# Substitutions in a minibinder against a Pseudomonas type III secretion protein

The target is a type III secretion protein from an unclassified Pseudomonas, possibly a single domain of it.

Target sequence: MDAQLNQQCATLRAMSSAEAAQWLLREYPAASPASAVALQLIPHRSWQRSEQRLLAEHYLTLSFASARPYQAFCSIMPTRVLADWVAQRLPQSPRDRSLLAYLLLPTLKQNTRTERDAEAMERLAQALRDKAESDPEHTADE

Starting binder: MSLMERKRHLKNILEEKREIYRKAGALSPELEKTFEIRAEQFKSDEEPTEEELRILKALVDFA

In silico complex, binder last:
Amino acid sequence: MDAQLNQQCATLRAMSSAEAAQWLLREYPAASPASAVALQLIPHRSWQRSEQRLLAEHYLTLSFASARPYQAFCSIMPTRVLADWVAQRLPQSPRDRSLLAYLLLPTLKQNTRTERDAEAMERLAQALRDKAESDPEHTADE
Amino acid sequence: MSLMERKRHLKNILEEKREIYRKAGALSPELEKTFEIRAEQFKSDEEPTEEELRILKALVDFA
């Protein structure tokens, strides 16, 4: 990691959880391409639960083409919390759900520590499978 | 490696990822728009700053 990123990590660690989250949102707005730098910085400190959710709401779009963002959030949130958060926001497209399952579920499995984690991960895995299998309900066909 | 060469290398990696999804039939219209937005960040012929390369690298790595 370069010297600038190391300095930013040190700066974030010197702030409160709330201050650090607001710093990220100001410096690397979620709607900008620079938000990818926020994803790189996020796993380098601990966050209080409210900031874990706030950062996920702004930065974790569930449409990533790599596992790296999911790994970042797995490193800062309990597996059960992240799994339940994702289960409430499943992508509409079967392809997007399949990609999400492919990239996220292995990472959650690696970070499952407790029975509650395993239960939440299995609920999410089942929801992803049920959505994919049970999507025959359309009144207009293509 | 020069700044421009590093930028070109990152652009090539991004397009390679896009092609992998296209060949697998997994490049949904929404994902394609995402790749196009990211590719727009590489259009300038101007030499990037180190900060711009850091942003471009993060886009490629965390896309």

Every structure and binding outcome here is predicted by computation, and none has been measured.

## Design 1

Q: The starting binder has no reliably modelled pose, so its Tyr21, in helix 1, has no assignable contacts. Would Y21F make the binder better?

A: Probably, yes. Phe21 rests against the target's Ala65 and Leu99, a nonpolar patch that may suit a ring without a hydroxyl. This design becomes the reference.

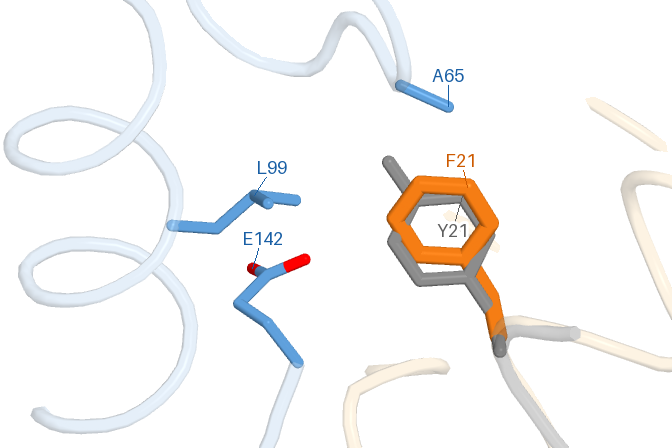
Y21F near target Ala65 and Leu99, with the old side chain gray, the new one orange and target residues blue. Throughout, dashed lines are the polar contacts of just the one model drawn; a bond that most other predictions lack is treated as absent in the text.

## Design 2

Q: Binder Phe21 contacts target Ala65 and Leu99, Ala24 grazes target Asp141, and Gln41 meets target Pro33. Binder Phe62, in helix 3, lies against target Leu39, Gln40, Arg68 and Pro69. What would you expect F21M+A24K+Q41Y+F62L to do to binding strength?

A: Probably weaken it, so the reference stands. Met21 and Lys24 find no lasting contact, Tyr41 stays on target Pro33, and Leu62 loses target Gln40 and Arg68. Giving up both phenylalanine rings plausibly costs packing, though no substitution is isolated.

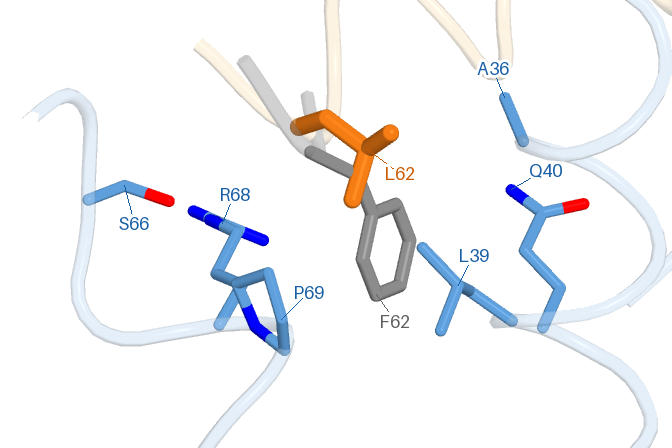
F62L among target Ala36, Leu39, Gln40, Ser66, Arg68 and Pro69.

## Design 3

Q: Binder Leu31, in helix 2, touches target Ala65, and Phe62 sits as before. What happens to binding with L31V+F62M?

A: It probably deteriorates, and neither substitution is kept. Val31 shifts to target Phe64, Met62 loses target Gln40, and binder Asp61 loses its salt bridge to target Arg68. The shorter valine and flexible methionine may fill their sites less well.

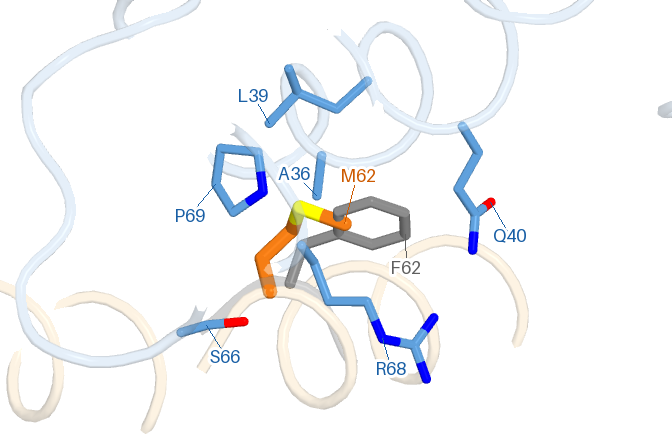
F62M beside target Leu39, Gln40, Arg68 and Pro69.

## Design 4

Q: Ala26, in the binder's loop after helix 1, only brushes target Arg95 and Leu99. Would A26L make the binder better?

A: Probably, yes. Leu26 settles against target Ser98, Leu99 and Tyr102, and binder Leu31 also reaches that leucine. The longer side chain likely buries nonpolar surface beyond alanine's reach. This is the new reference.

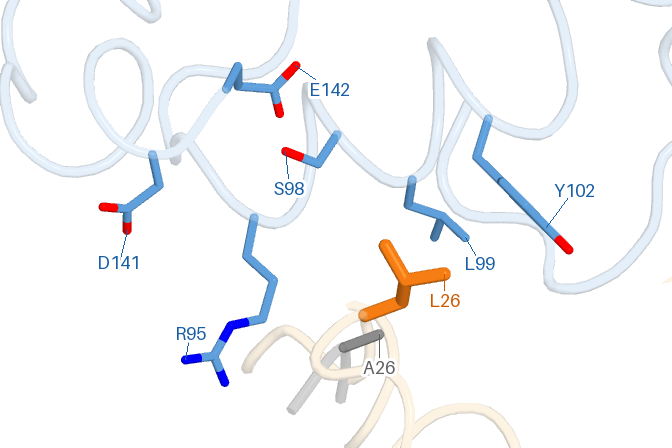
A26L near target Arg95, Ser98, Leu99 and Tyr102.

## Design 5

Q: Binder Ala58, in helix 3, contacts target Ala36 and Val37. What would you expect A58I to do to binding strength, if anything?

A: Probably nothing, so the reference stays. Ile58 adds target Gln40, but binder Ile55 loses target Ala34 and binder Leu59 loses target Pro33 and Ala36. The gains and losses may cancel.

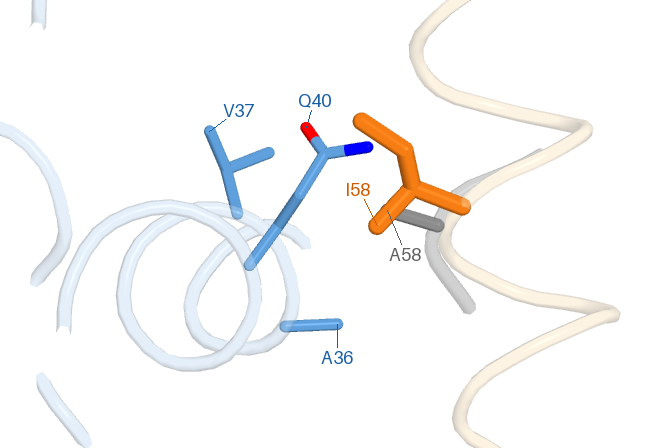
A58I facing target Ala36, Val37 and Gln40.

## Design 6

Q: The binder's loop residue Ser28 touches target Arg95 and hydrogen-bonds to target Asp96, which Glu30 in the binder's helix 2 just reaches. What happens to binding with S28T+E30S?

A: It probably improves, and both substitutions enter the reference. Thr28 preserves the serine's contacts, while Ser30 gains its own hydrogen bond to target Asp96. Replacing a negative charge beside that aspartate with a hydroxyl is a plausible reason, although the pair is only tried together.

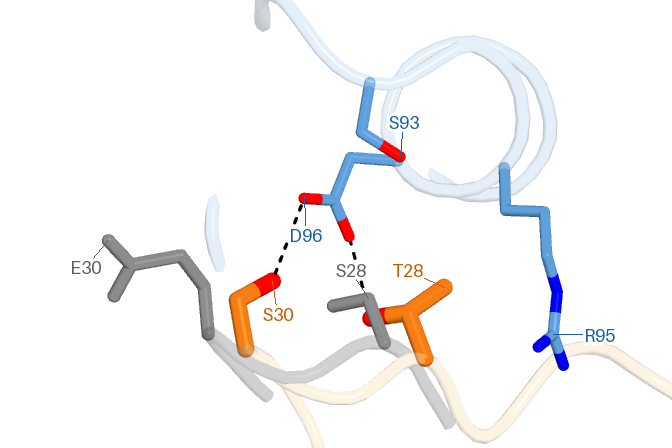
S28T+E30S beside target Arg95 and Asp96.

## Design 7

Q: Binder Arg38 skims target Ser63 to Ala65, and Glu51 hydrogen-bonds to target Gln4. Binder Asp61 makes a backbone hydrogen bond to target Ser66 and a salt bridge to target Arg68, while binder Ala63 pairs backbones with target Ala65. Would R38H+E51L+D61E+A63V make the binder better?

A: Probably not; it looks worse, and the reference is retained. Glu61 keeps the salt bridge and Val63 extends the backbone pairing to target Ser66, but His38 makes no stable contact. The hydrogen bonds from binder positions 51 and 61 disappear, as does one from binder Arg54 to target Gln8. These polar losses may outweigh the gains.

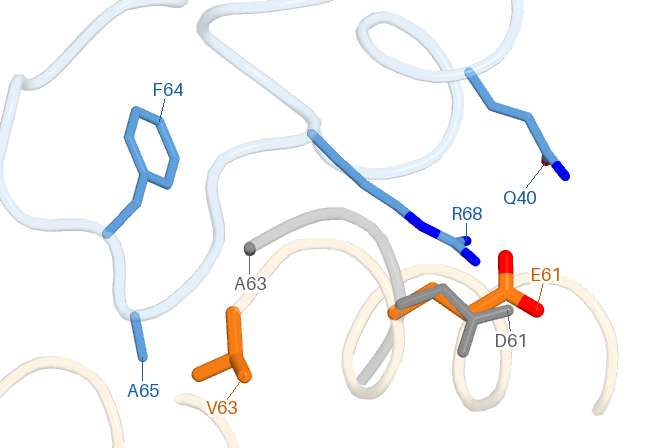
D61E+A63V near target Gln40, Phe64, Ala65 and Arg68.

## Design 8

Q: In the binder's loop, Gly25 hydrogen-bonds through its backbone to target Arg95, which Leu27 lightly touches. What would you expect G25W+L27I to do to binding strength?

A: Probably weaken it, so both are dropped. Each new residue makes a backbone hydrogen bond to target Arg95, but binder Leu26 loses target Leu99, and binder Asp61 its bond to target Ser66. The loop may need glycine's conformational freedom to seat Leu26.

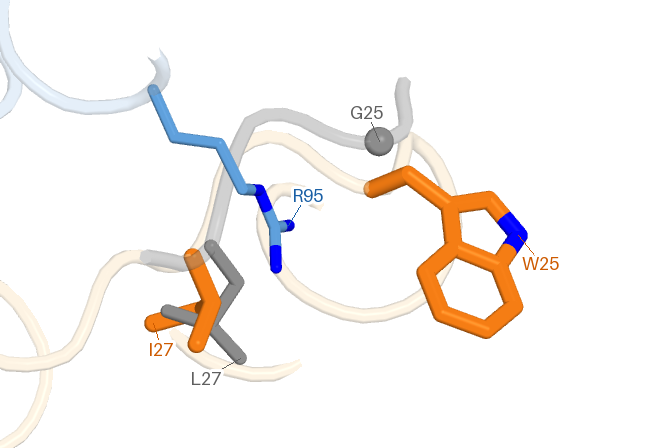
G25W+L27I beside target Arg95.

## Design 9

Q: Binder Thr34, in helix 2, grazes target Ser63, and binder Leu59, in helix 3, contacts target Pro33 and Ala36. What happens to binding with T34S+L59I?

A: It probably improves, making this the reference. Ser34 remains peripheral and Ile59 touches only target Pro33, so their own contacts do not explain the gain. A small repositioning may help, since binder Thr28, Leu31 and Ile55 now meet target Leu99, Phe64 and Val37, respectively.

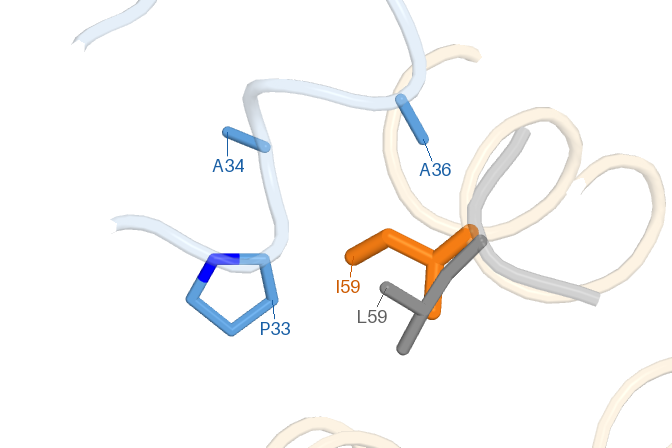
L59I near target Pro33, Ala34 and Ala36.

## Design 10

Q: Binder Thr28 contacts target Arg95, Asp96 and Leu99, while binder Phe62 lies against target Leu39, Gln40, Arg68 and Pro69. Would T28S+F62S make the binder better?

A: Probably not; it looks far worse, and the reference holds. Ser28 retains the hydrogen bond to target Asp96 but packs less, and Ser62 merely skims the ring's former site. Earlier references tolerate Ser28, so emptying that site is the likelier cause.

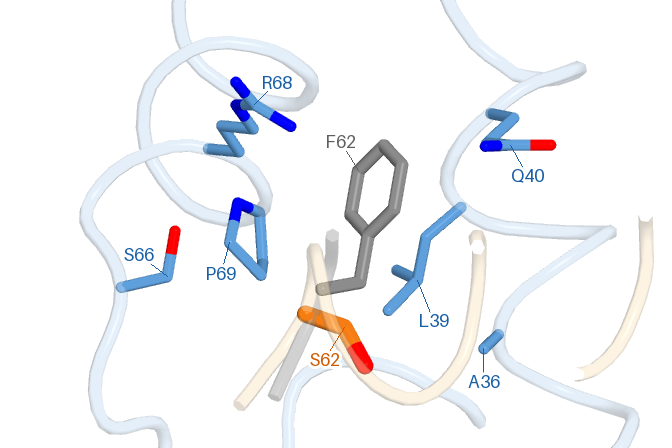
F62S among target Ala36, Leu39, Gln40, Ser66, Arg68 and Pro69.

## Design 11

Q: Binder Lys17, in helix 1, touches target Ala65, whose backbone also bonds to binder Ala63. Binder Ser30 hydrogen-bonds to target Asp96, and binder Ala58 meets target Ala36 and Val37. What would you expect K17W+S30L+A58I+A63W to do to binding strength?

A: Probably weaken it greatly, so all are discarded. No dependable pose emerges. A58I alone looks neutral in design 5, which points toward crowding by the tryptophans or loss of the Ser30 hydroxyl.

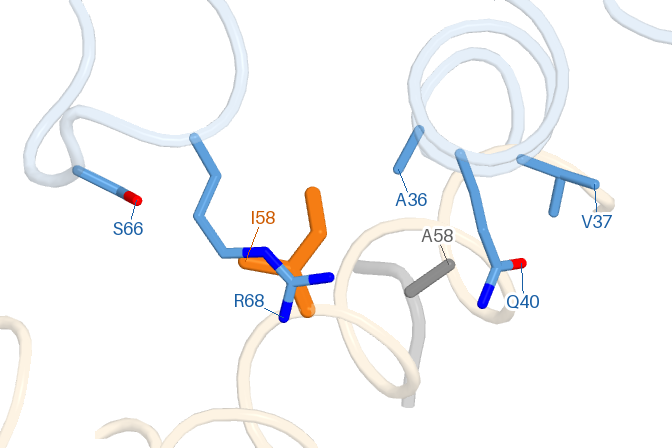
A58I overlaid on the reference's pose, near target Ala36, Val37 and Gln40.

## Design 12

Q: Binder Ala24, in helix 1, and Leu53, in helix 3, have no lasting target contacts. Binder Arg38 brushes target Ala36 and Phe64, and binder Ala58 meets target Ala36 and Val37. What happens to binding with A24K+R38K+L53V+A58I?

A: It probably improves, and all four join the reference. Lys24 lies along target Tyr102 and hydrogen-bonds to it, Ile58 reaches target Gln40, Lys38 grazes target Pro33, and Val53 stays off the interface. Lysine's long chain and amino tip suit a tyrosine and may contribute. However, Lys24 makes no such contact in design 2, so its role seems to depend on its neighbors.

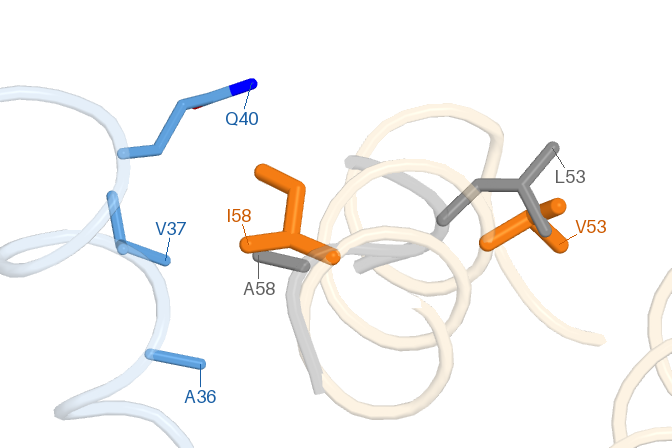
A58I+L53V with target Ala36, Val37 and Gln40.

## Design 13

Q: Binder Pro29, in helix 2, just touches target Arg95, and binder Phe62 contacts target Ala36, Leu39, Gln40, Arg68 and Pro69. Would P29G+F62E make the binder better?

A: Probably not; it looks worse, and neither is adopted. Gly29 has no stable contact. Glu62 hydrogen-bonds to target Gln40 but abandons Leu39, Arg68 and Pro69, while binder Asp61 loses its salt bridge and backbone bond. A carboxylate seems a poor replacement for the ring, and glycine may also loosen the helix.

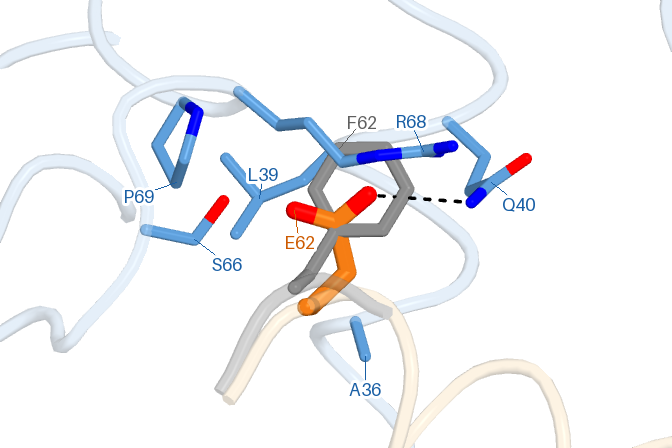
F62E beside target Ala36, Leu39, Gln40, Arg68 and Pro69.

## Design 14

Q: Binder Ile37, in helix 2, rests on target Pro33. What would you expect I37T to do to binding strength, if anything?

A: Probably nothing, and the reference keeps Ile37. Thr37 makes the same contact, suggesting that either beta-branched side chain serves here.

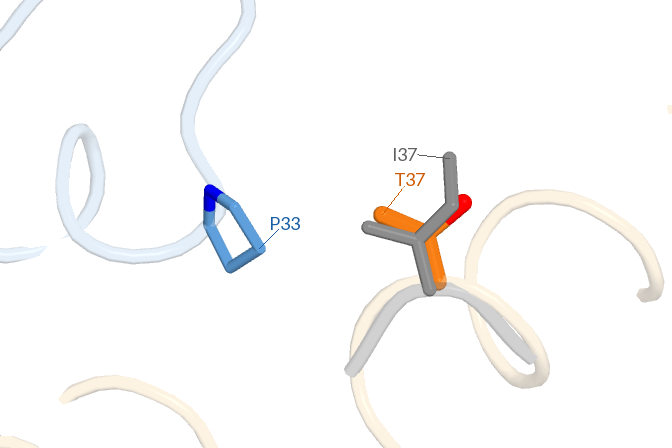
I37T next to target Pro33.

## Design 15

Q: Binder Phe21 now contacts target Ala65, Leu99, Tyr102 and Leu103, and binder Lys24 hydrogen-bonds to that tyrosine. What happens to binding with F21Y+K24A?

A: It probably deteriorates, leaving the reference in place. Tyr21 hydrogen-bonds to the backbone of target Ala65 but loses Tyr102 and Leu103, and Ala24 has no lasting contact. The hydroxyl may draw the ring away from the nonpolar patch. That fits design 1, though losing the lysine could also matter.

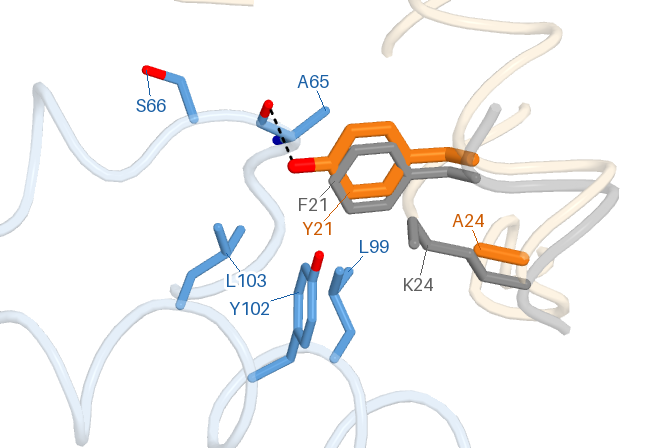
F21Y+K24A near target Ala65, Leu99, Tyr102 and Leu103.

## Design 16

Q: Binder Lys17 brushes target Ala65 and Ser66, and binder Lys24 bonds to target Tyr102. Binder Gly25 grazes target Arg95, to which binder Leu27 makes a backbone hydrogen bond. Would K17E+K24F+G25A+L27D make the binder better?

A: Probably not; it looks far worse and is set aside. With no reliable pose, contacts cannot explain the result. Losing the Lys24 hydrogen bond, reshaping the loop and adding negative charge are all possible causes.

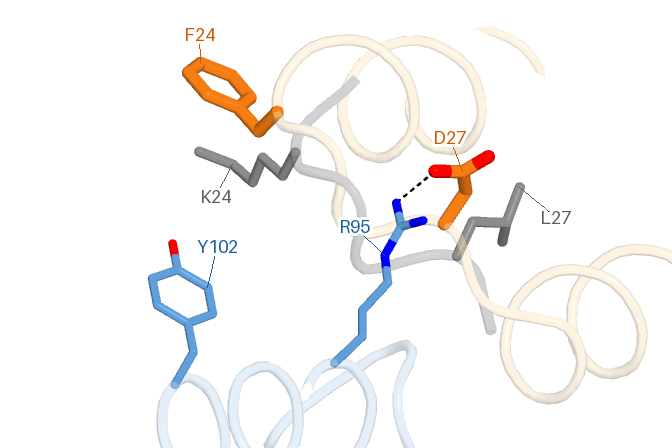
K24F+L27D with target Arg95 and Tyr102.

## Design 17

Q: Binder Lys17 skims target Ala65 and Ser66, while binder Leu31 nestles against target Phe64, Ala65 and Leu99. What would you expect K17S+L31E to do to binding strength?

A: Probably weaken it greatly, so the reference stays. No credible pose is found. Putting glutamate into a nonpolar site near target Asp96 is a likely cause. Still, every design that replaces Lys17 loses its pose, so that residue may matter more than its light contacts suggest.

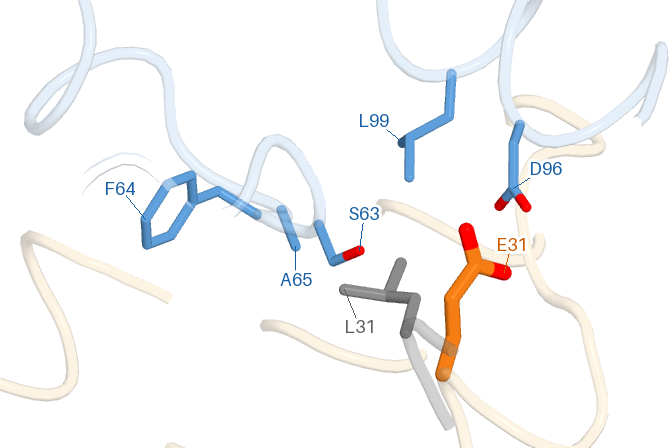
L31E overlaid on the reference's pose, near target Phe64, Ala65, Asp96 and Leu99.

## What the predictions favor

Design 12 is the best overall, with a confidently modelled interface and far better predicted binding than the start. It carries Y21F+A24K+A26L+S28T+E30S+T34S+R38K+L53V+A58I+L59I.

Final binder: MSLMERKRHLKNILEEKREIFRKKGLLTPSLEKSFEIKAEQFKSDEEPTEEEVRILKIIVDFA

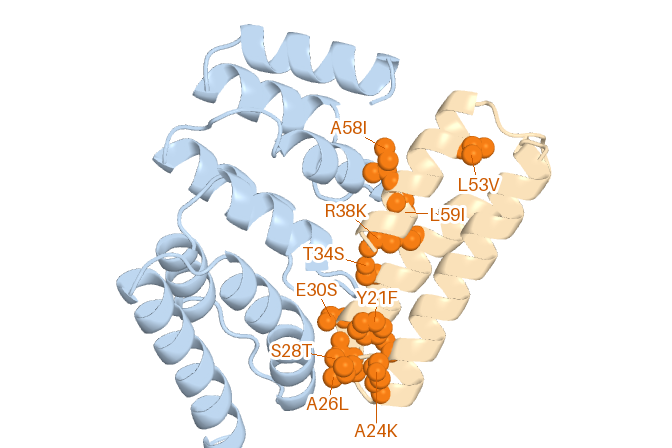
The final complex, with the target pale blue, the binder pale orange and side chains that differ from the start as orange spheres.

The predictions favor nonpolar cover for two target patches. Binder Phe21, Leu26 and Leu31 gather around target Leu99, between them reaching Phe64, Ala65, Tyr102 and Leu103. Binder Phe62 fills the site lined by target Ala36, Leu39, Gln40, Arg68 and Pro69. Beside it, isoleucines at binder positions 55, 58 and 59 cover the target helix from Pro33 to Gln40, although alanine at 58 does about as well when compared alone.

Around these patches, the models favor matched polar groups: small hydroxyl side chains at binder positions 28 and 30 for target Asp96, lysine at 24 for target Tyr102, and aspartate at 61 for target Arg68. Backbone hydrogen bonds link binder Leu27, Asp61 and Ala63 to target Arg95, Ser66 and Ala65, respectively.

The predictions argue against a hydroxyl on the binder's ring at 21 and against replacing Phe62 with leucine, methionine, serine or glutamate. They also discourage shortening or charging binder Leu31 and replacing Gly25 or Lys17. Apart from position 21, these warnings rest wholly on combined substitutions, so the blame for any single one remains an inference.